# Variants of a helical minibinder against an HxlR-type protein

The target is an HTH hxlR-type domain-containing protein from Actinomycetes: MNSIHDDACPSFEDTLELIGRRWTGSVLKAAAQGARRFGEYRAMIDGISDRLLSQRLKELEAVGLIERTVIPTTPVQIRYQLAPDGQALLDALLPLAQWSMHRSGPRGAGRILSST

The starting design is a 65-residue minibinder: NNEDGLTPGEREALKQRIIRALEKAISYFARKFRERKAAGDPRGRQLAKELEMFFREFLAEVKAQ

The predicted pose of the binder on its target:
Amino acid sequence: MNSIHDDACPSFEDTLELIGRRWTGSVLKAAAQGARRFGEYRAMIDGISDRLLSQRLKELEAVGLIERTVIPTTPVQIRYQLAPDGQALLDALLPLAQWSMHRSGPRGAGRILSST
Amino acid sequence: NNEDGLTPGEREALKQRIIRALEKAISYFARKFRERKAAGDPRGRQLAKELEMFFREFLAEVKAQ
């Protein structure tokens, strides 16, 4: 088998997995609430390990929902800031989170935003 | 269904707010897809398409309720 264009359209399940991974909503919410440095995210997200936080920030940066910035201070500072796409995503997810909390859905928007 | 603490009118109002939020997100990411295709940004283009499709499927589910 080979495919010159193995361009599977994204599906609801594929996108749910990307967005619905544990802690993704918590990281995005912390960014919207002003978290910038790694320690600030860790303080705002109770229960997340350093390994998982690092992994989520890397994943969100790679897809463009969070922007990583190097601030040339002494010592150098690394900051993670909500990207415009991340803000647009959150603006849609907040009403969905309220709706899903009333309905207890699996892997819904409420699960993303209420994860700790 | 009626255990969510909302009256029927409040539930319909929430549904309409959700529909509008999803339509705004769909419009935003559809526009970003076109802009990023024109700018030659394949990673940003792919993200925009994935999120547009995600919200379109979610919108269809909300409307079916």

The site is a largely helical, hydrophobic surface. The binder's first helix lies along target D85, A88, P95, L96 and W99, while its second covers target L16, I19, L89, A92 and L93. Target D85 provides a polar anchor, forming a hydrogen bond with binder Y28 and a salt bridge with binder R36. All structures and binding outcomes here are computed predictions, not measurements.

## Round 1: E50N

Binder E50, in helix 2, only grazes target T15. With asparagine in its place, the design ranks far higher, and E50N is carried forward.

N50 packs against target F12 and T15 and hydrogen-bonds to T15. The shorter, neutral amide probably fits closely without the cost of burying a charge.

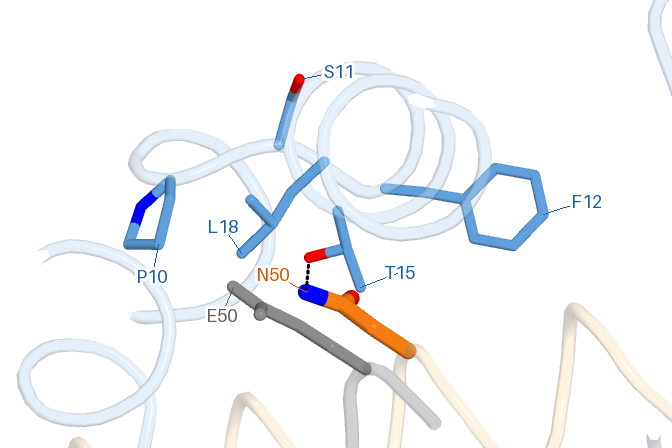
E50N beside target P10, S11, F12 and T15, with the old side chain gray, the new one orange and target residues blue. Here and below, any dashes link polar atoms that lie close in one sampled model; the text goes by what most predictions agree on, which may be fewer bonds.

## Round 2: R17K

Binder R17, in helix 1, makes marginal contact with target Q98. The lysine variant ranks about level with the best design so far and is not kept. K17 has no stable partner, suggesting that little depends on the arginine's contact.

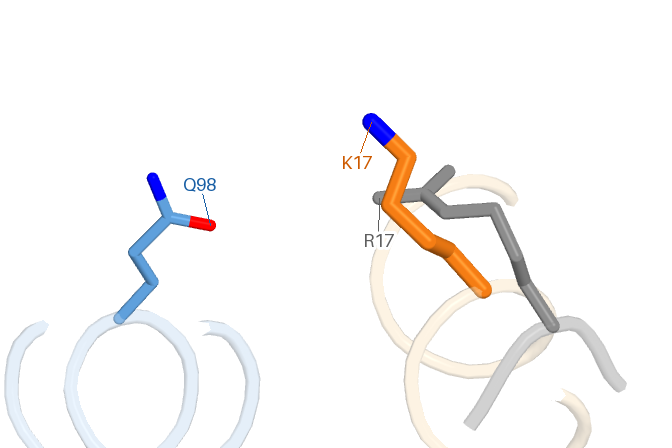
R17K near target Q98.

## Round 3: F55Y

Binder F55, in helix 2, rests against target L89, A92 and L96. Computed binding goes down sharply with tyrosine, so F55 stays.

Y55 keeps those contacts and adds a hydrogen bond to the target L89 backbone, while binder Q65 loses one to target R103. The new bond may not repay the cost of stripping water from a hydroxyl and fitting it into a nonpolar patch.

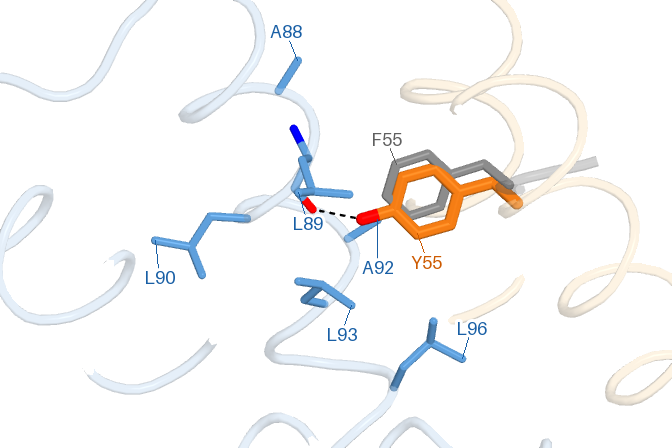
F55Y among target L89, A92, L93 and L96.

## Round 4: I18L

In helix 1, binder I18 touches target P95 and W99. Leucine ranks better and joins N50 in the best design so far.

Binder L18 also reaches target L96, although binder L22 and F55 lose contact with that residue. Leucine branches farther from the backbone than isoleucine, which may suit both the helix and the available space.

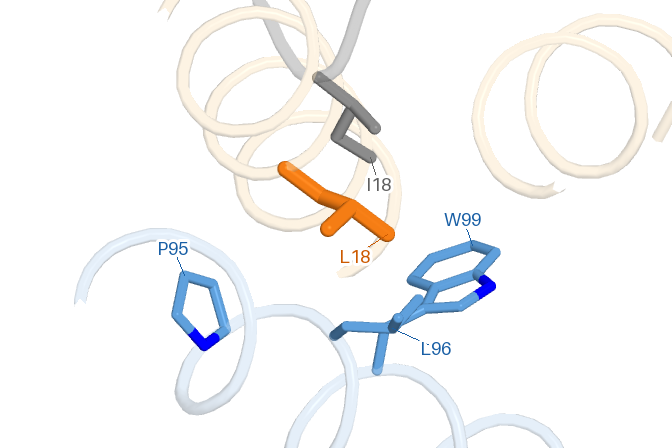
I18L beside target P95, L96 and W99.

## Round 5: F55Q

Glutamine replaces binder F55, which now sits against target L89 and A92. The variant ranks lower and is set aside. Q55 only brushes those residues, consistent with this patch favoring a large, wholly nonpolar side chain.

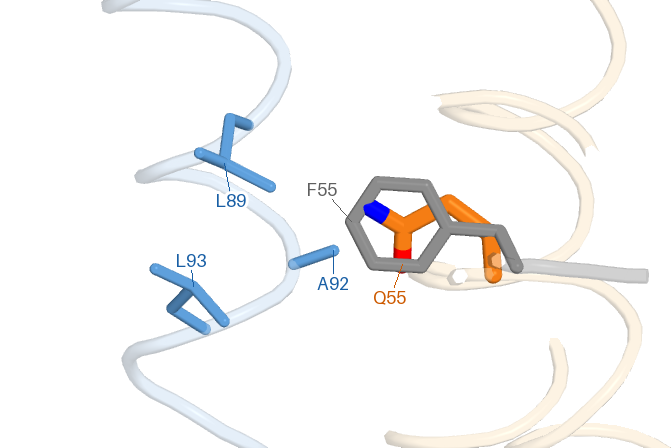
F55Q with target L89, A92 and L93.

## Round 6: A21K/R36K

Both mutations lie in helix 1, where A21 skims target D91, A92 and P95, and R36 forms the salt bridge to target D85. The pair is inferior by the score and is dropped.

K21 packs against target P95, but K36 holds no steady contact, and binder K32 pairs with D85 instead. Either crowding at position 21 or loss of the arginine could be responsible.

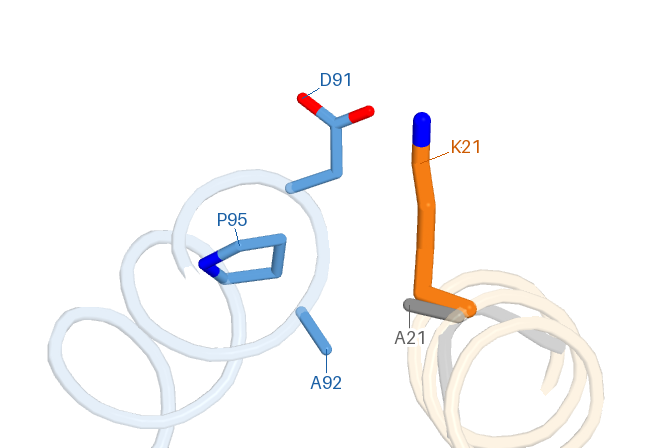
A21K facing target D91, A92 and P95.

## Round 7: P42R

Binder P42, early in helix 2, lightly touches target C9. Arginine leaves computed binding about unchanged, and proline stays. R42 forms a salt bridge with target D6, but such pairs often add little at a water-exposed edge.

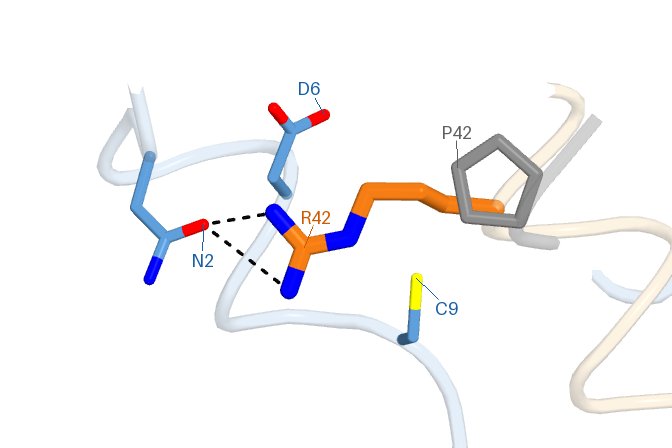
P42R near target N2, D6 and C9.

## Round 8: L18M

Binder L18 contacts target P95, L96 and W99. Methionine here ranks far worse and is not adopted. M18 retains only L96, and binder F29 loses contact with target L89. The flexible, unbranched chain seems to settle poorly against the P95 and W99 rings.

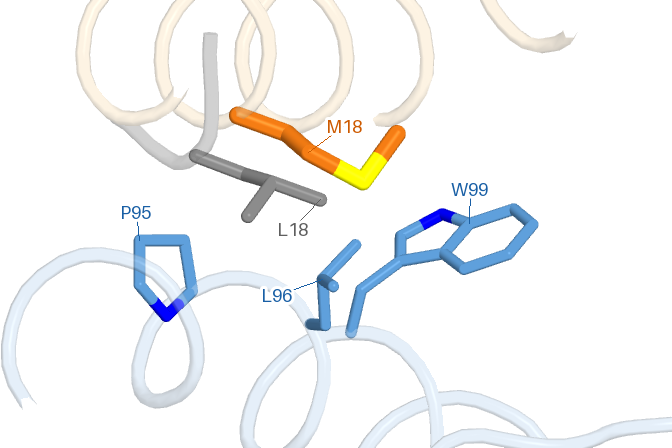
L18M alongside target P95, L96 and W99.

## Round 9: E3S

Binder E3 lies in the N-terminal loop, with no lasting target contact. Serine ranks about the same, so E3 remains. S3 also finds no partner, which probably explains the indifference.

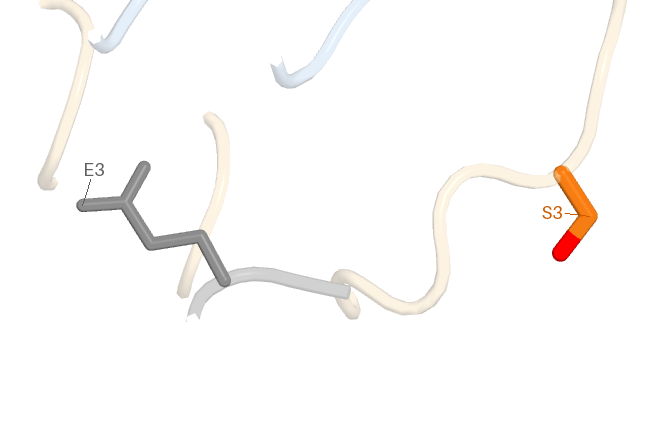
E3S, with the old binder laid onto the new pose and no target residue close enough to draw.

## Round 10: N50W

In the best design so far, N50 hydrogen-bonds to target T15 and the backbone of target P10 and S11, and packs against F12 and T15. With tryptophan, computed binding goes down, and N50 stays.

W50 lies against P10 and S11 without any of those hydrogen bonds. Added bulk apparently cannot replace a well-matched polar group.

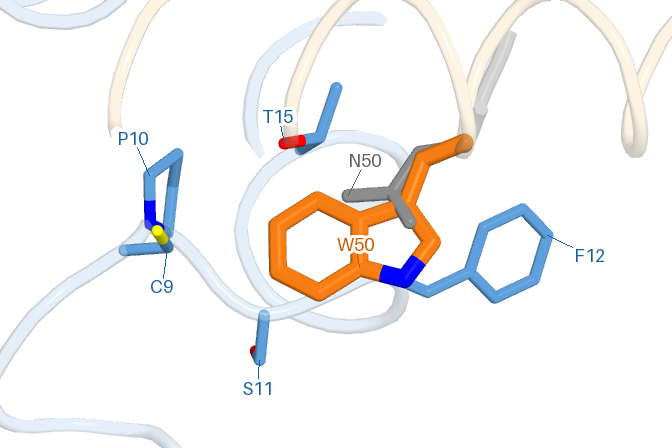
N50W beside target P10, S11, F12 and T15.

## Round 11: Y28K/R43F

Binder Y28, in helix 1, hydrogen-bonds to target D85 and packs against D85 and A88. Binder R43, in helix 2, bonds to the backbone of target A8 and A62. The double mutant ranks far lower and is discarded.

K28 scarcely reaches A88, while F43 meets target C9, P10 and V63. The binder shifts, and its F29 loses target D85 and L89. Removing the tyrosine anchor is a plausible cause, though neither mutation is tested alone.

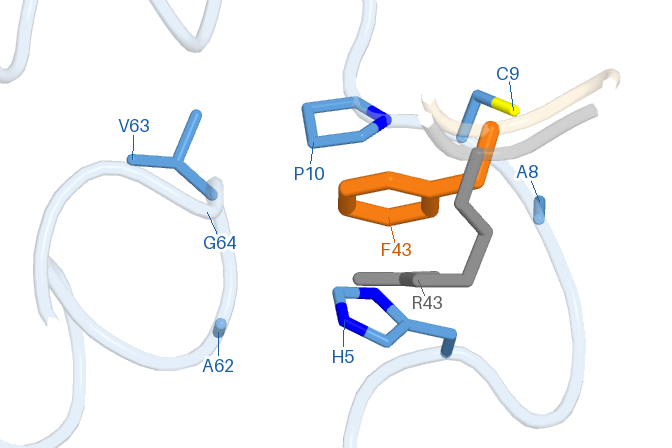
R43F among target A8, C9, P10, A62 and V63.

## Round 12: L18Y/Q46M

Binder L18 sits against target P95, L96 and W99, while Q46, in helix 2, grazes target P10. Together these mutations are far inferior by the score, and neither is kept.

Y18 contacts P95 and W99 and hydrogen-bonds to their backbone, but loses L96. M46 touches target C9. Tyrosine may be too bulky here, although its effect cannot be separated from that of Q46M.

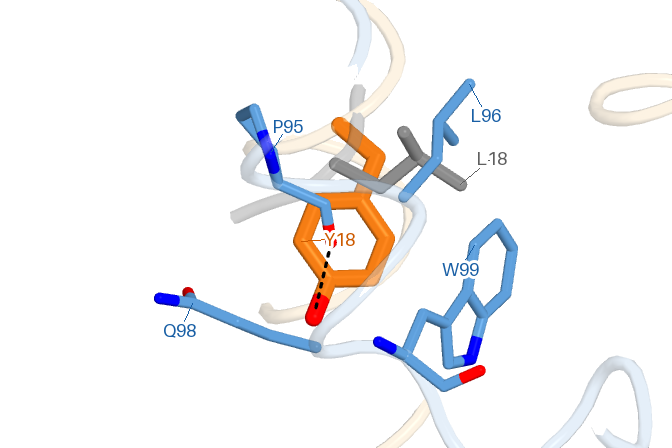
L18Y with target P95, L96, Q98 and W99.

## Round 13: N50R

Arginine replaces binder N50, the hydrogen-bond partner of target P10, S11 and T15. The design ranks worse, so asparagine is retained. R50 touches target P10 and target L18 but makes none of those bonds, probably because its polar end extends too far.

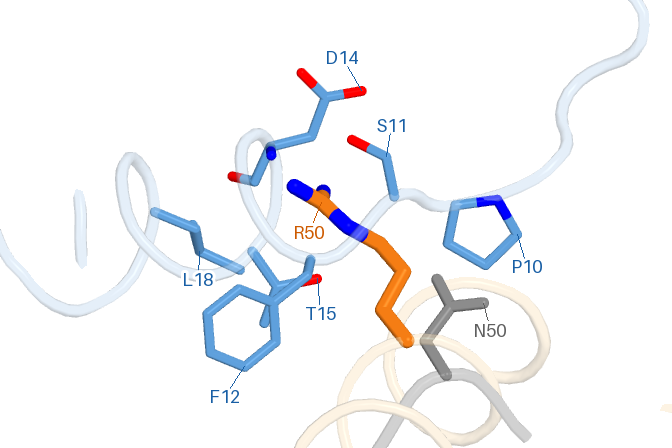
N50R near target P10, S11, T15 and L18.

## Round 14: N50L/L51N

Binder N50 bonds to target P10, S11 and T15, and its helix 2 neighbor L51 leans on T15. Computed binding goes down steeply when both change, and the pair is dropped.

L50 makes only glancing contact with target S11, F12 and T15, as does N51 with target L65 and L89. Leucine cannot supply the amide's hydrogen bonds, and N51 puts a polar group near hydrophobic residues, so both may contribute.

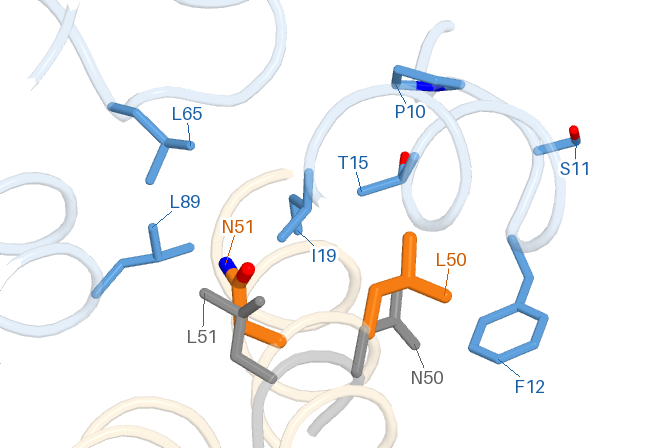
N50L/L51N with target S11, F12, T15, L65 and L89.

## Round 15: R43N

Binder R43 hydrogen-bonds to the backbone of target A8 and A62. The asparagine variant ties roughly with the best design so far and is not carried forward.

N43 merely brushes target A8 and C9. The arginine's bonds therefore look dispensable, which suggests that the fall in round 11 comes from Y28K or from introducing phenylalanine.

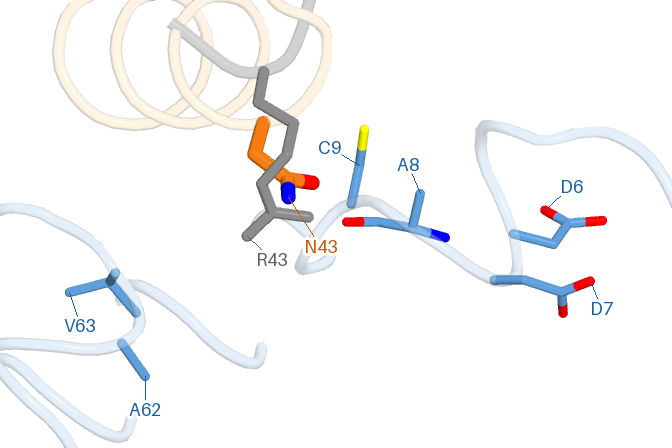
R43N near target A8, C9 and A62.

## Round 16: L18A/F54M

Binder L18 contacts target P95, L96 and W99, and F54, in helix 2, covers target L16 and I19. This combination is superior by the score, and both mutations are carried forward.

A18 touches only W99, while M54 keeps L16 and I19 and adds target F12. Binder L22, L47 and Q65 gain contacts with target L96, V63 and W99, respectively. Methionine may follow the surface better, and alanine may let neighboring residues settle in, but neither can be credited separately.

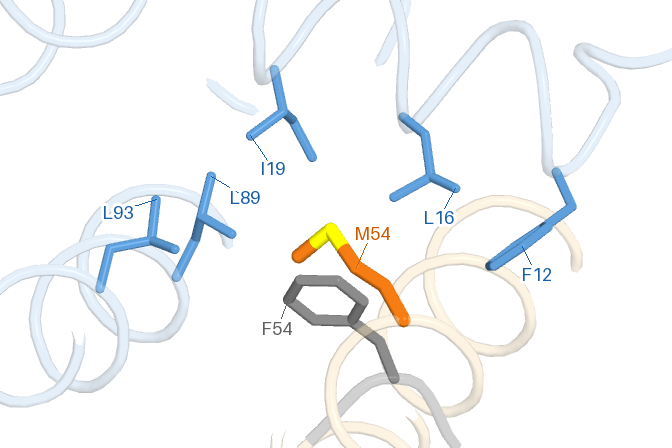
F54M among target F12, L16 and I19.

## Round 17: M54N

Binder M54 lies across target F12, L16 and I19. Asparagine ranks much lower, so methionine stays. N54 still reaches F12 and L16 but loses I19, and is probably too short and polar for a patch that accepts phenylalanine or methionine.

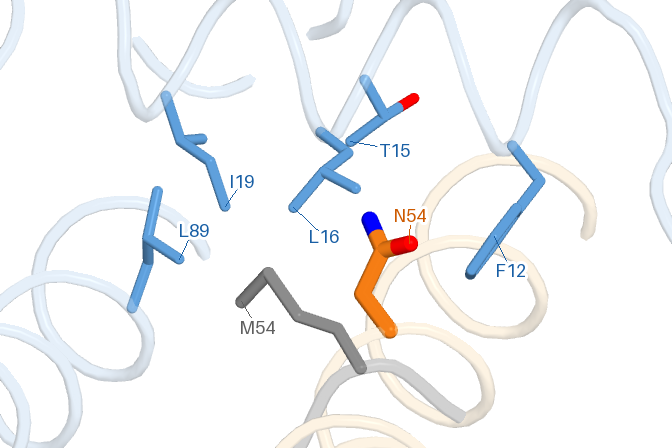
M54N beside target F12, L16 and I19.

## Round 18: E57M

Binder E57, in helix 2, just reaches target F12. Methionine makes no clear difference to the ranking and is not kept. M57 packs against F12 as binder M54 loses that contact, so one interaction may simply replace another.

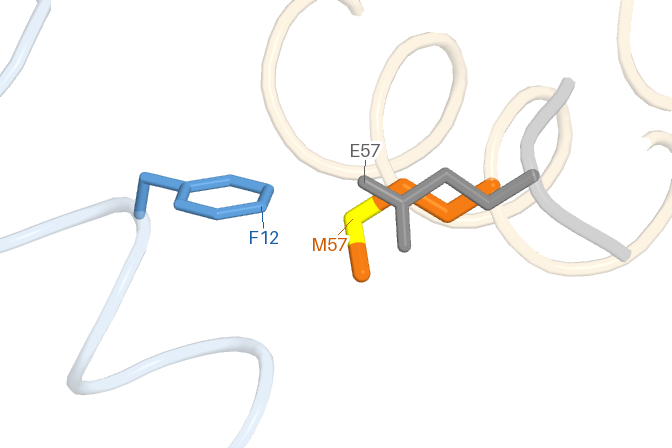
E57M next to target F12.

## The final design

The best design overall comes from round 16 and carries I18A/E50N/F54M relative to the start. It ranks far higher than the starting design, and its interface is predicted with confidence.

Final sequence: NNEDGLTPGEREALKQRAIRALEKAISYFARKFRERKAAGDPRGRQLAKNLEMMFREFLAEVKAQ

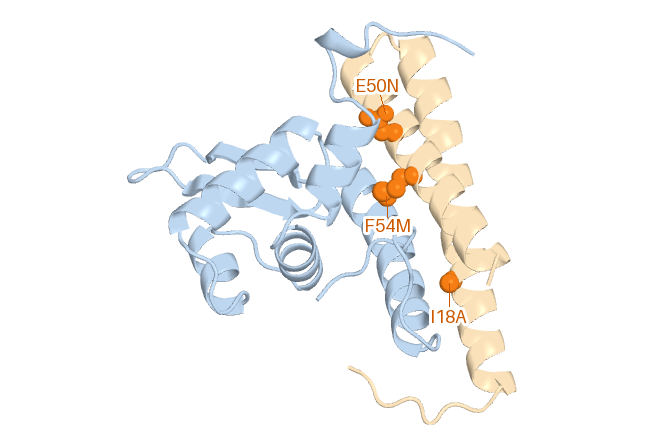
The final complex, with the target pale blue, the binder pale orange and the side chains changed by I18A/E50N/F54M as orange spheres.

## What this target wants from a binder

The predictions favor asparagine at binder position 50, where a compact amide hydrogen-bonds to target T15 and the backbone of P10 and S11. Glutamate, arginine and tryptophan all rank lower. Nearby they favor hydrophobic side chains: M54 against target F12, L16 and I19, and F55 against target L89, A92 and L93. The polar replacements tried at these two positions lower computed binding, even when a hydrogen bond is gained.

At binder position 18, facing target W99, the predictions favor leucine, or alanine together with M54. They disfavor methionine and possibly tyrosine. They also support keeping binder Y28 and R36 around target D85, and L51 nonpolar, although that evidence comes only from paired mutations.

The mutations tried at binder positions 3, 17, 42 and 57, and R43N, hardly move the ranking. Predicted binding depends more on matching size and polarity at the central positions than on adding contacts at the edge.